# A nanobody against a Chryseobacterium DUF4352 protein, swap by swap

We begin with a nanobody that rests all three binding loops against the strands and loops of its target, a DUF4352 domain-containing protein from Chryseobacterium.

Starting design: QLQLVESGGGLVQAGGSMRLSCAASGSIIRYALGWHRQAPGKQRELVAAIPVEVTKYDDSVKGRFTISRDNTKNTVYLQMNSLKVEDTAVYYCARRLISRPDYDYWGQGTQVTVSS

Target: MKNILLAISLIGILSSCKDNDTDSPTLPQATQTGANTGGAIVNGKIWVSKTEQSTVAALGNNTTYELVNNEYSLKIHLRNADNPSGNTIQILLVSHQDFGIGDYPLSENDQGLYYNSSKIYSTNHENMGTLTITKFDKANQIISGTFSFKAQYYYDGDTVTITDGRFDRKYQ

Computed backbone of the complex, before any changes:
Amino acid sequence: MKNILLAISLIGILSSCKDNDTDSPTLPQATQTGANTGGAIVNGKIWVSKTEQSTVAALGNNTTYELVNNEYSLKIHLRNADNPSGNTIQILLVSHQDFGIGDYPLSENDQGLYYNSSKIYSTNHENMGTLTITKFDKANQIISGTFSFKAQYYYDGDTVTITDGRFDRKYQ
Amino acid sequence: QLQLVESGGGLVQAGGSMRLSCAASGSIIRYALGWHRQAPGKQRELVAAIPVEVTKYDDSVKGRFTISRDNTKNTVYLQMNSLKVEDTAVYYCARRLISRPDYDYWGQGTQVTVSS
């Protein structure tokens, strides 16, 4: 019996559920509710976005969707400040046409990025990927989707491979 | 057709401060932006760059100059403190795609003159 039922409710801190990986991160579910979650497999290791406090116009920690001078811009921003090798996964798209549900190639112009304070890995003509938008709810300002890409640090040619990417964000 | 317009230059005494602005006519989210300068008789040199939230500075300006960006205003700033006569130059804003090493659009430049 899963004494969780009740237990479920009961001993969540000690016997709740079979969770023997308390120190191991898990990928968030690919929800579409604006949960402000995200994550991916980065070079075979789980990478999970953490909630960041937002400040007005500060440093761009927000996911954003804007129209300025007939150009739509979309930034998907996922951050984990505790990961020194790569604290940010970011996807940047600009188009004269509005975005919606669908697949968007990532390459030299529309980019997937993985970076920290010293190295920026970006997609390019030789290292590419895809963003798939699975929900874009403008009334509630929710954007959700999946992604994968390979990105390169220009100066030494080192690459990073990002797979099983997912996000469910409220945007500004 | 992207436009980059620099402003904020002028005459300032050594030890003083000045803030340059570079306003873009379109989104800058996928670009690295940089400030370059060219002093009389010298080649143009990079002063500071901000590819995303990561900054890079020329050694001669570290600790004195600060580059920042505001994507919601499509603007990049250069705050220059403790100015020296050697900082006298025309300052140019330039952009490149983050995936490329070369700058492909340049502003018209703004003169900064530091008097002793």

Numbering runs sequentially along each chain, without an antibody scheme. In CDR1, S27, I29 and R30 gather around target V94, and R30 forms a salt bridge with target D110. In CDR2, V52 leans on target Y115 and I120, and V54 on target S117. In CDR3, I98, R100 and P101 meet target L113, E108 and Y154, respectively.

Every structure and binding change we discuss is computed, not measured.

## 1. Position 97

Our first swap, L to E at position 97, is predicted to weaken binding. Leucine only grazes target E108, N109 and Q111, and glutamate finds no stable partner. The nanobody shifts, and its R100 loses the salt bridge to target E108. Repulsion from that acidic residue may be responsible.

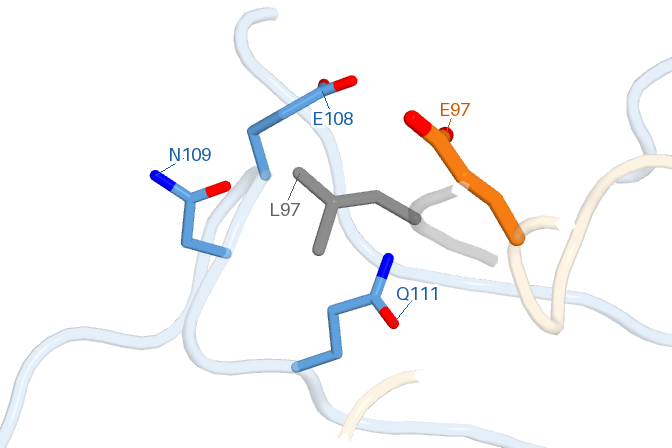
L to E at position 97, with the old side chain gray, the new one orange, and target E108, N109 and Q111 blue. Dashes in these pictures mark polar contacts in a single prediction; some don't hold up in repeat predictions, and the text doesn't count them.

## 2. Positions 99 and 101

Combining S to I at position 99 with P to Y at position 101 is predicted to weaken binding greatly. Isoleucine, like serine, makes only glancing contacts. Tyrosine trades proline's contact with target Y154 for hydrogen bonds to target Y153 and Y155. The pose moves, and binder R100 again loses its salt bridge.

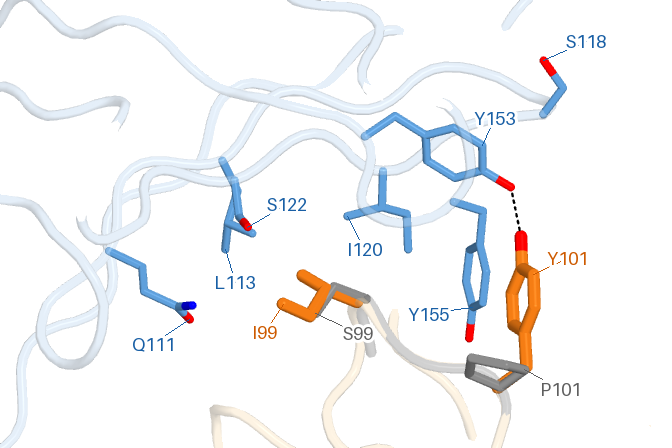
S to I at position 99 and P to Y at position 101, with the old binder overlaid on the new pose, near target Q111, Y153 and Y155.

## 3. Positions 54 and 102

Together, V to N at position 54 and D to E at position 102 are predicted to strengthen binding, giving a new running best. Asparagine touches target S117 more lightly than valine, and neither acid at binder position 102 has a steady partner. The gain may be indirect: binder E53 now meets target G60 and forms a salt bridge with target K75.

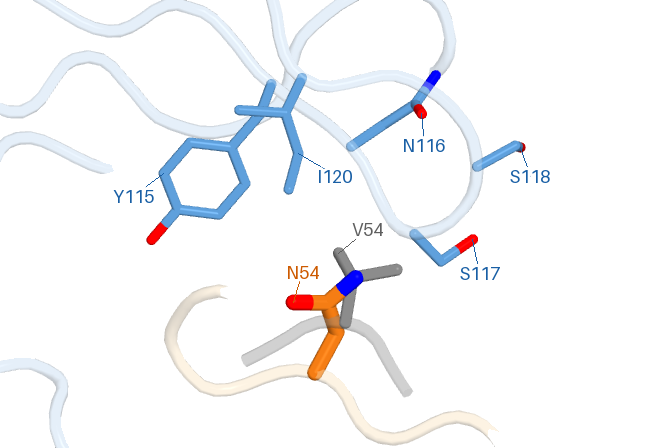
V to N at position 54, beside target N116 and S117.

## 4. Positions 27 and 99

With S to M at both positions 27 and 99, predicted binding weakens sharply. Binder S27 has hydrogen bonds to target E71 and S73, and binder S99 to target Q111. The variant cannot be placed reliably, so crowding by the longer methionines is only a guess.

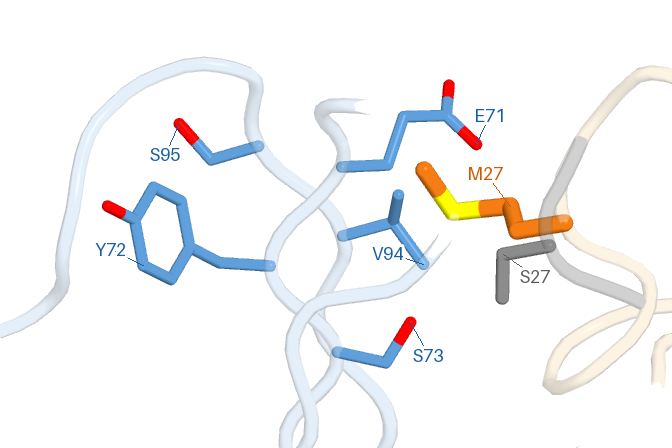
S to M at position 27, overlaid on the earlier pose, near target E71, S73 and V94.

## 5. Position 30

This step, R to Q at position 30, is predicted to strengthen binding, and we carry it forward. Glutamine keeps the contacts with target V94 and Q111, replaces the salt bridge to target D110 with a hydrogen bond, and bonds to the backbone of target N109. A shorter, neutral amide apparently suits this polar edge.

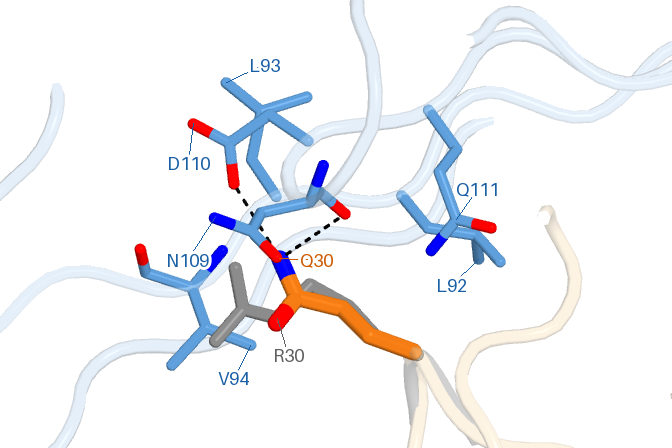
R to Q at position 30, among target V94, N109, D110 and Q111.

## 6. Positions 97 and 101

Now take L to A at position 97 with P to E at position 101. Predicted binding weakens. Alanine loses leucine's contact with target N109, while glutamate holds target Y155 but not Y154. As the pose shifts, binder Q30 loses its hydrogen bonds to target D110 and Q111. Either swap could be responsible.

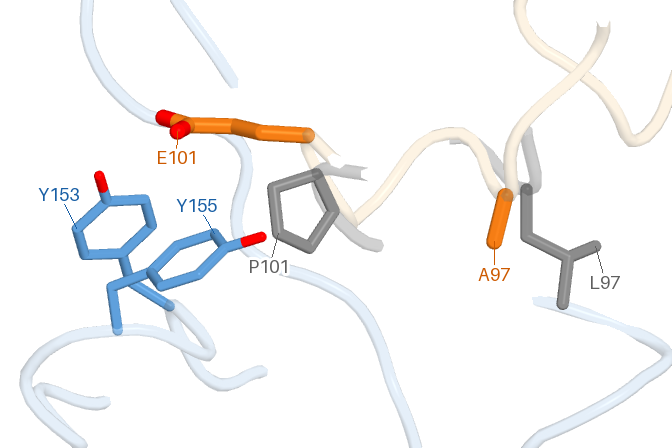
P to E at position 101 and L to A at position 97, with the old binder overlaid on the new pose and target Y153 and Y155 shown.

## 7. Positions 27 and 98

Pairing S to V at position 27 with I to N at position 98 leaves predicted binding about the same. Valine preserves the backbone hydrogen bond to target E71. Asparagine exchanges a hydrophobic contact with target L113 for a hydrogen bond to target Q111. Binder Q30 loses its bonds to target N109 and D110, so gains and losses may cancel. The running best stands.

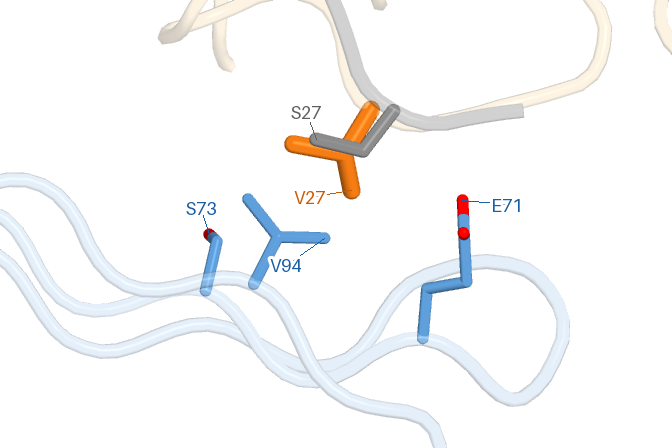
S to V at position 27, beside target E71, S73 and V94.

## 8. Position 101

On its own, P to Y at position 101 is predicted to weaken binding. Proline lies against target Y154 and Y155; tyrosine bonds to target Y153 and Y155 but leaves Y154. The nanobody shifts, and its Q30 loses hydrogen bonds. New bonds in one loop seem to come at another loop's expense.

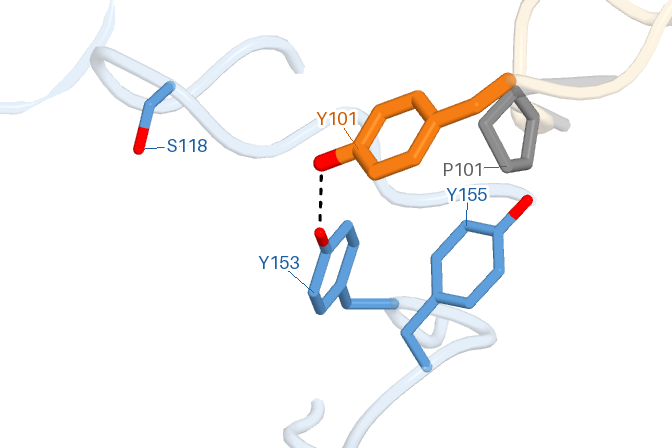
P to Y at position 101, with the old binder overlaid on the new pose, near target Y153 and Y155.

## 9. Position 53

A charge reversal, E to K at position 53, is predicted to weaken binding severely. Glutamate has a salt bridge with target K75 and hydrogen bonds to target Q90 and Y115. Lysine merely brushes that tyrosine, and is plausibly repelled by the target's lysine.

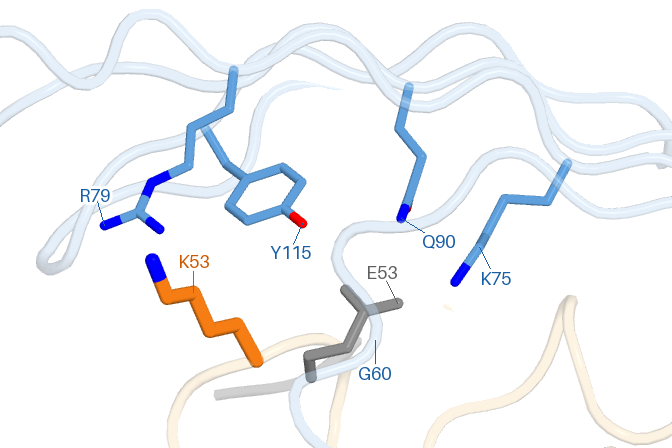
E to K at position 53, near target K75, Q90 and Y115.

## 10. Positions 29 and 99

Next come I to W at position 29 and S to T at position 99, and predicted binding falls steeply. Isoleucine nestles against target S73, L92 and V94, while serine bonds to target E108 and Q111. No dependable pose emerges for the variant. Tryptophan may be too large, but we cannot separate the swaps.

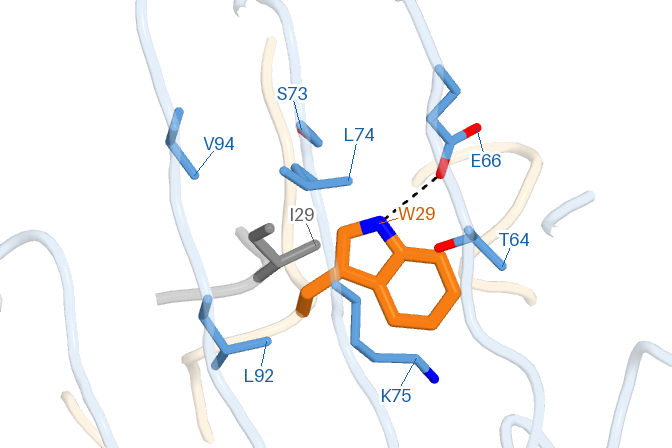
I to W at position 29, near target S73, L92 and V94.

## 11. Position 101

The swap P to I at position 101 is predicted to weaken binding. Isoleucine engages target Y155 but gives up Y154, and binder S99 loses its bonds to target E108 and Q111. Proline's rigid ring may help shape CDR3 in a way that hydrophobicity alone cannot.

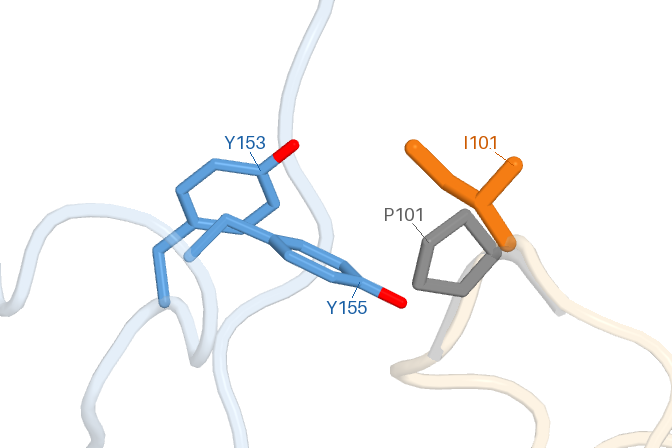
P to I at position 101, with the old binder overlaid on the new pose, near target Y153 and Y155.

## 12. Positions 53 and 101

When E to S at position 53 joins P to F at position 101, binding is predicted to weaken. Serine forfeits glutamate's salt bridge and hydrogen bonds, just skimming target L59. Phenylalanine contacts target Y155 without Y154, and in the shifted pose binder Q30 loses hydrogen bonds.

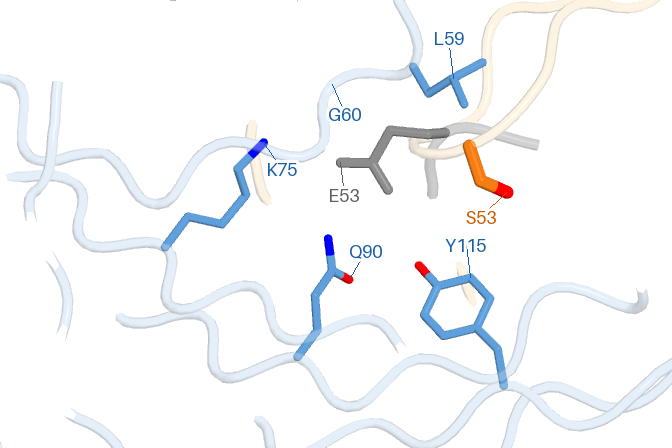
E to S at position 53, near target L59, K75, Q90 and Y115.

## 13. Positions 51 and 98

Here P to A at position 51 accompanies I to N at position 98. The pair is predicted to strengthen binding, and both enter the running best. Alanine touches target I120 less than proline does. Asparagine bonds to target Q111 and, unlike in step 7, stays against target L113. Binder N54 also engages target N116 and S117, although binder Q30 and S99 each lose a bond. Neither swap can take sole credit.

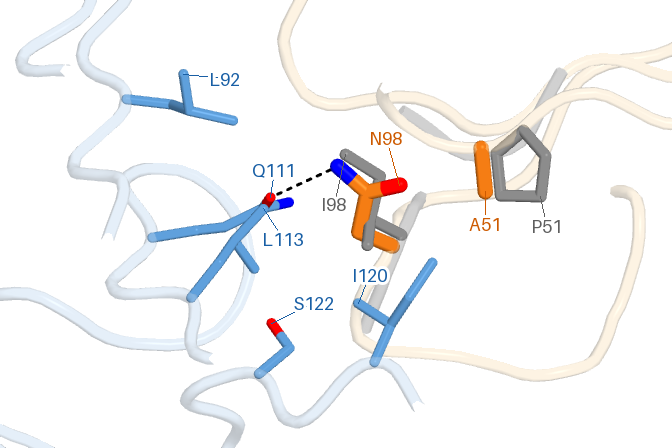
I to N at position 98 and P to A at position 51, near target Q111, L113 and I120.

## 14. Positions 54 and 101

Making N to G at position 54 alongside P to N at position 101 is predicted to weaken binding. Glycine abandons target N116 and S117, and binder E53 lets go of target Y115. The new asparagine keeps target Y154 and bonds to Y155, apparently without making up the losses.

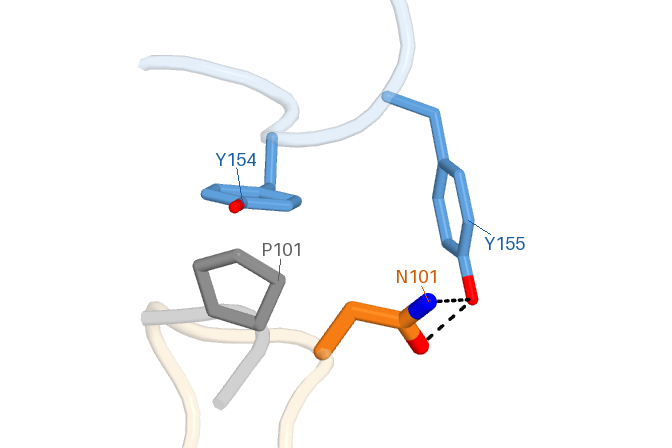
P to N at position 101, beside target Y154 and Y155.

## 15. Positions 30 and 96

With Q to M at position 30 and R to G at position 96, predicted binding is far weaker. Glutamine contacts target V94 and Q111, while arginine scarcely reaches target Y155. The variant's placement is too uncertain for contacts to explain the result.

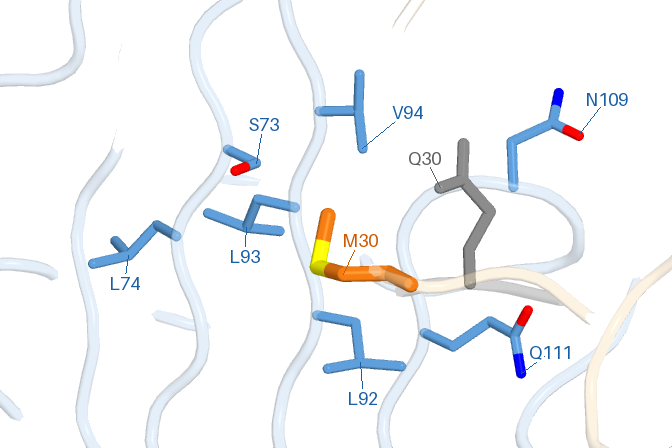
Q to M at position 30, near target V94, N109 and Q111.

## 16. Positions 52 and 100

The swaps V to F at position 52 and R to M at position 100 are predicted to weaken binding greatly. Phenylalanine keeps valine's partners and adds target Q90 and L113. Uncharged methionine, however, cannot form arginine's salt bridge with target E108. That loss is a plausible cause, though this step does not isolate it.

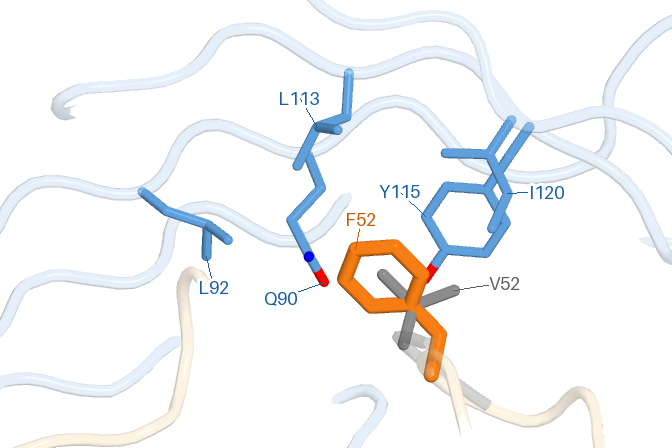
V to F at position 52, among target Q90, L113, Y115 and I120.

## What this target wants

The overall best comes from step 13, and is predicted to bind far more strongly than the start. It carries R to Q at position 30, P to A at position 51, V to N at position 54, I to N at position 98 and D to E at position 102.

Final design: QLQLVESGGGLVQAGGSMRLSCAASGSIIQYALGWHRQAPGKQRELVAAIAVENTKYDDSVKGRFTISRDNTKNTVYLQMNSLKVEDTAVYYCARRLNSRPEYDYWGQGTQVTVSS

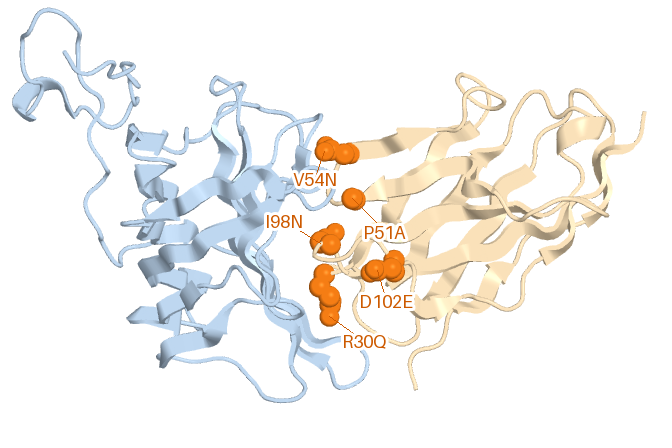
The final complex, with the target pale blue, the binder pale orange and side chains that differ from the start as orange spheres.

This interface is modelled with confidence and uses all three loops. The predictions favor modest hydrophobic side chains on the target's hydrophobic patches: binder I29 against target L92 and V94, and binder V52 against target Y115 and I120. Around these, they favor neutral polar residues: binder S27 by target E71, binder Q30 and N98 by target Q111, and binder N54 by target N116.

They also favor keeping the binder's acidic E53 near target Y115, its small S99 and basic R100 by target E108, and its P101 against target Y154. What they discourage is a positive charge at binder position 53, an acid at 97, or replacing proline at 101. Extra bulk at binder positions 29, 52 and 99 looks risky too, though that evidence comes only from paired swaps.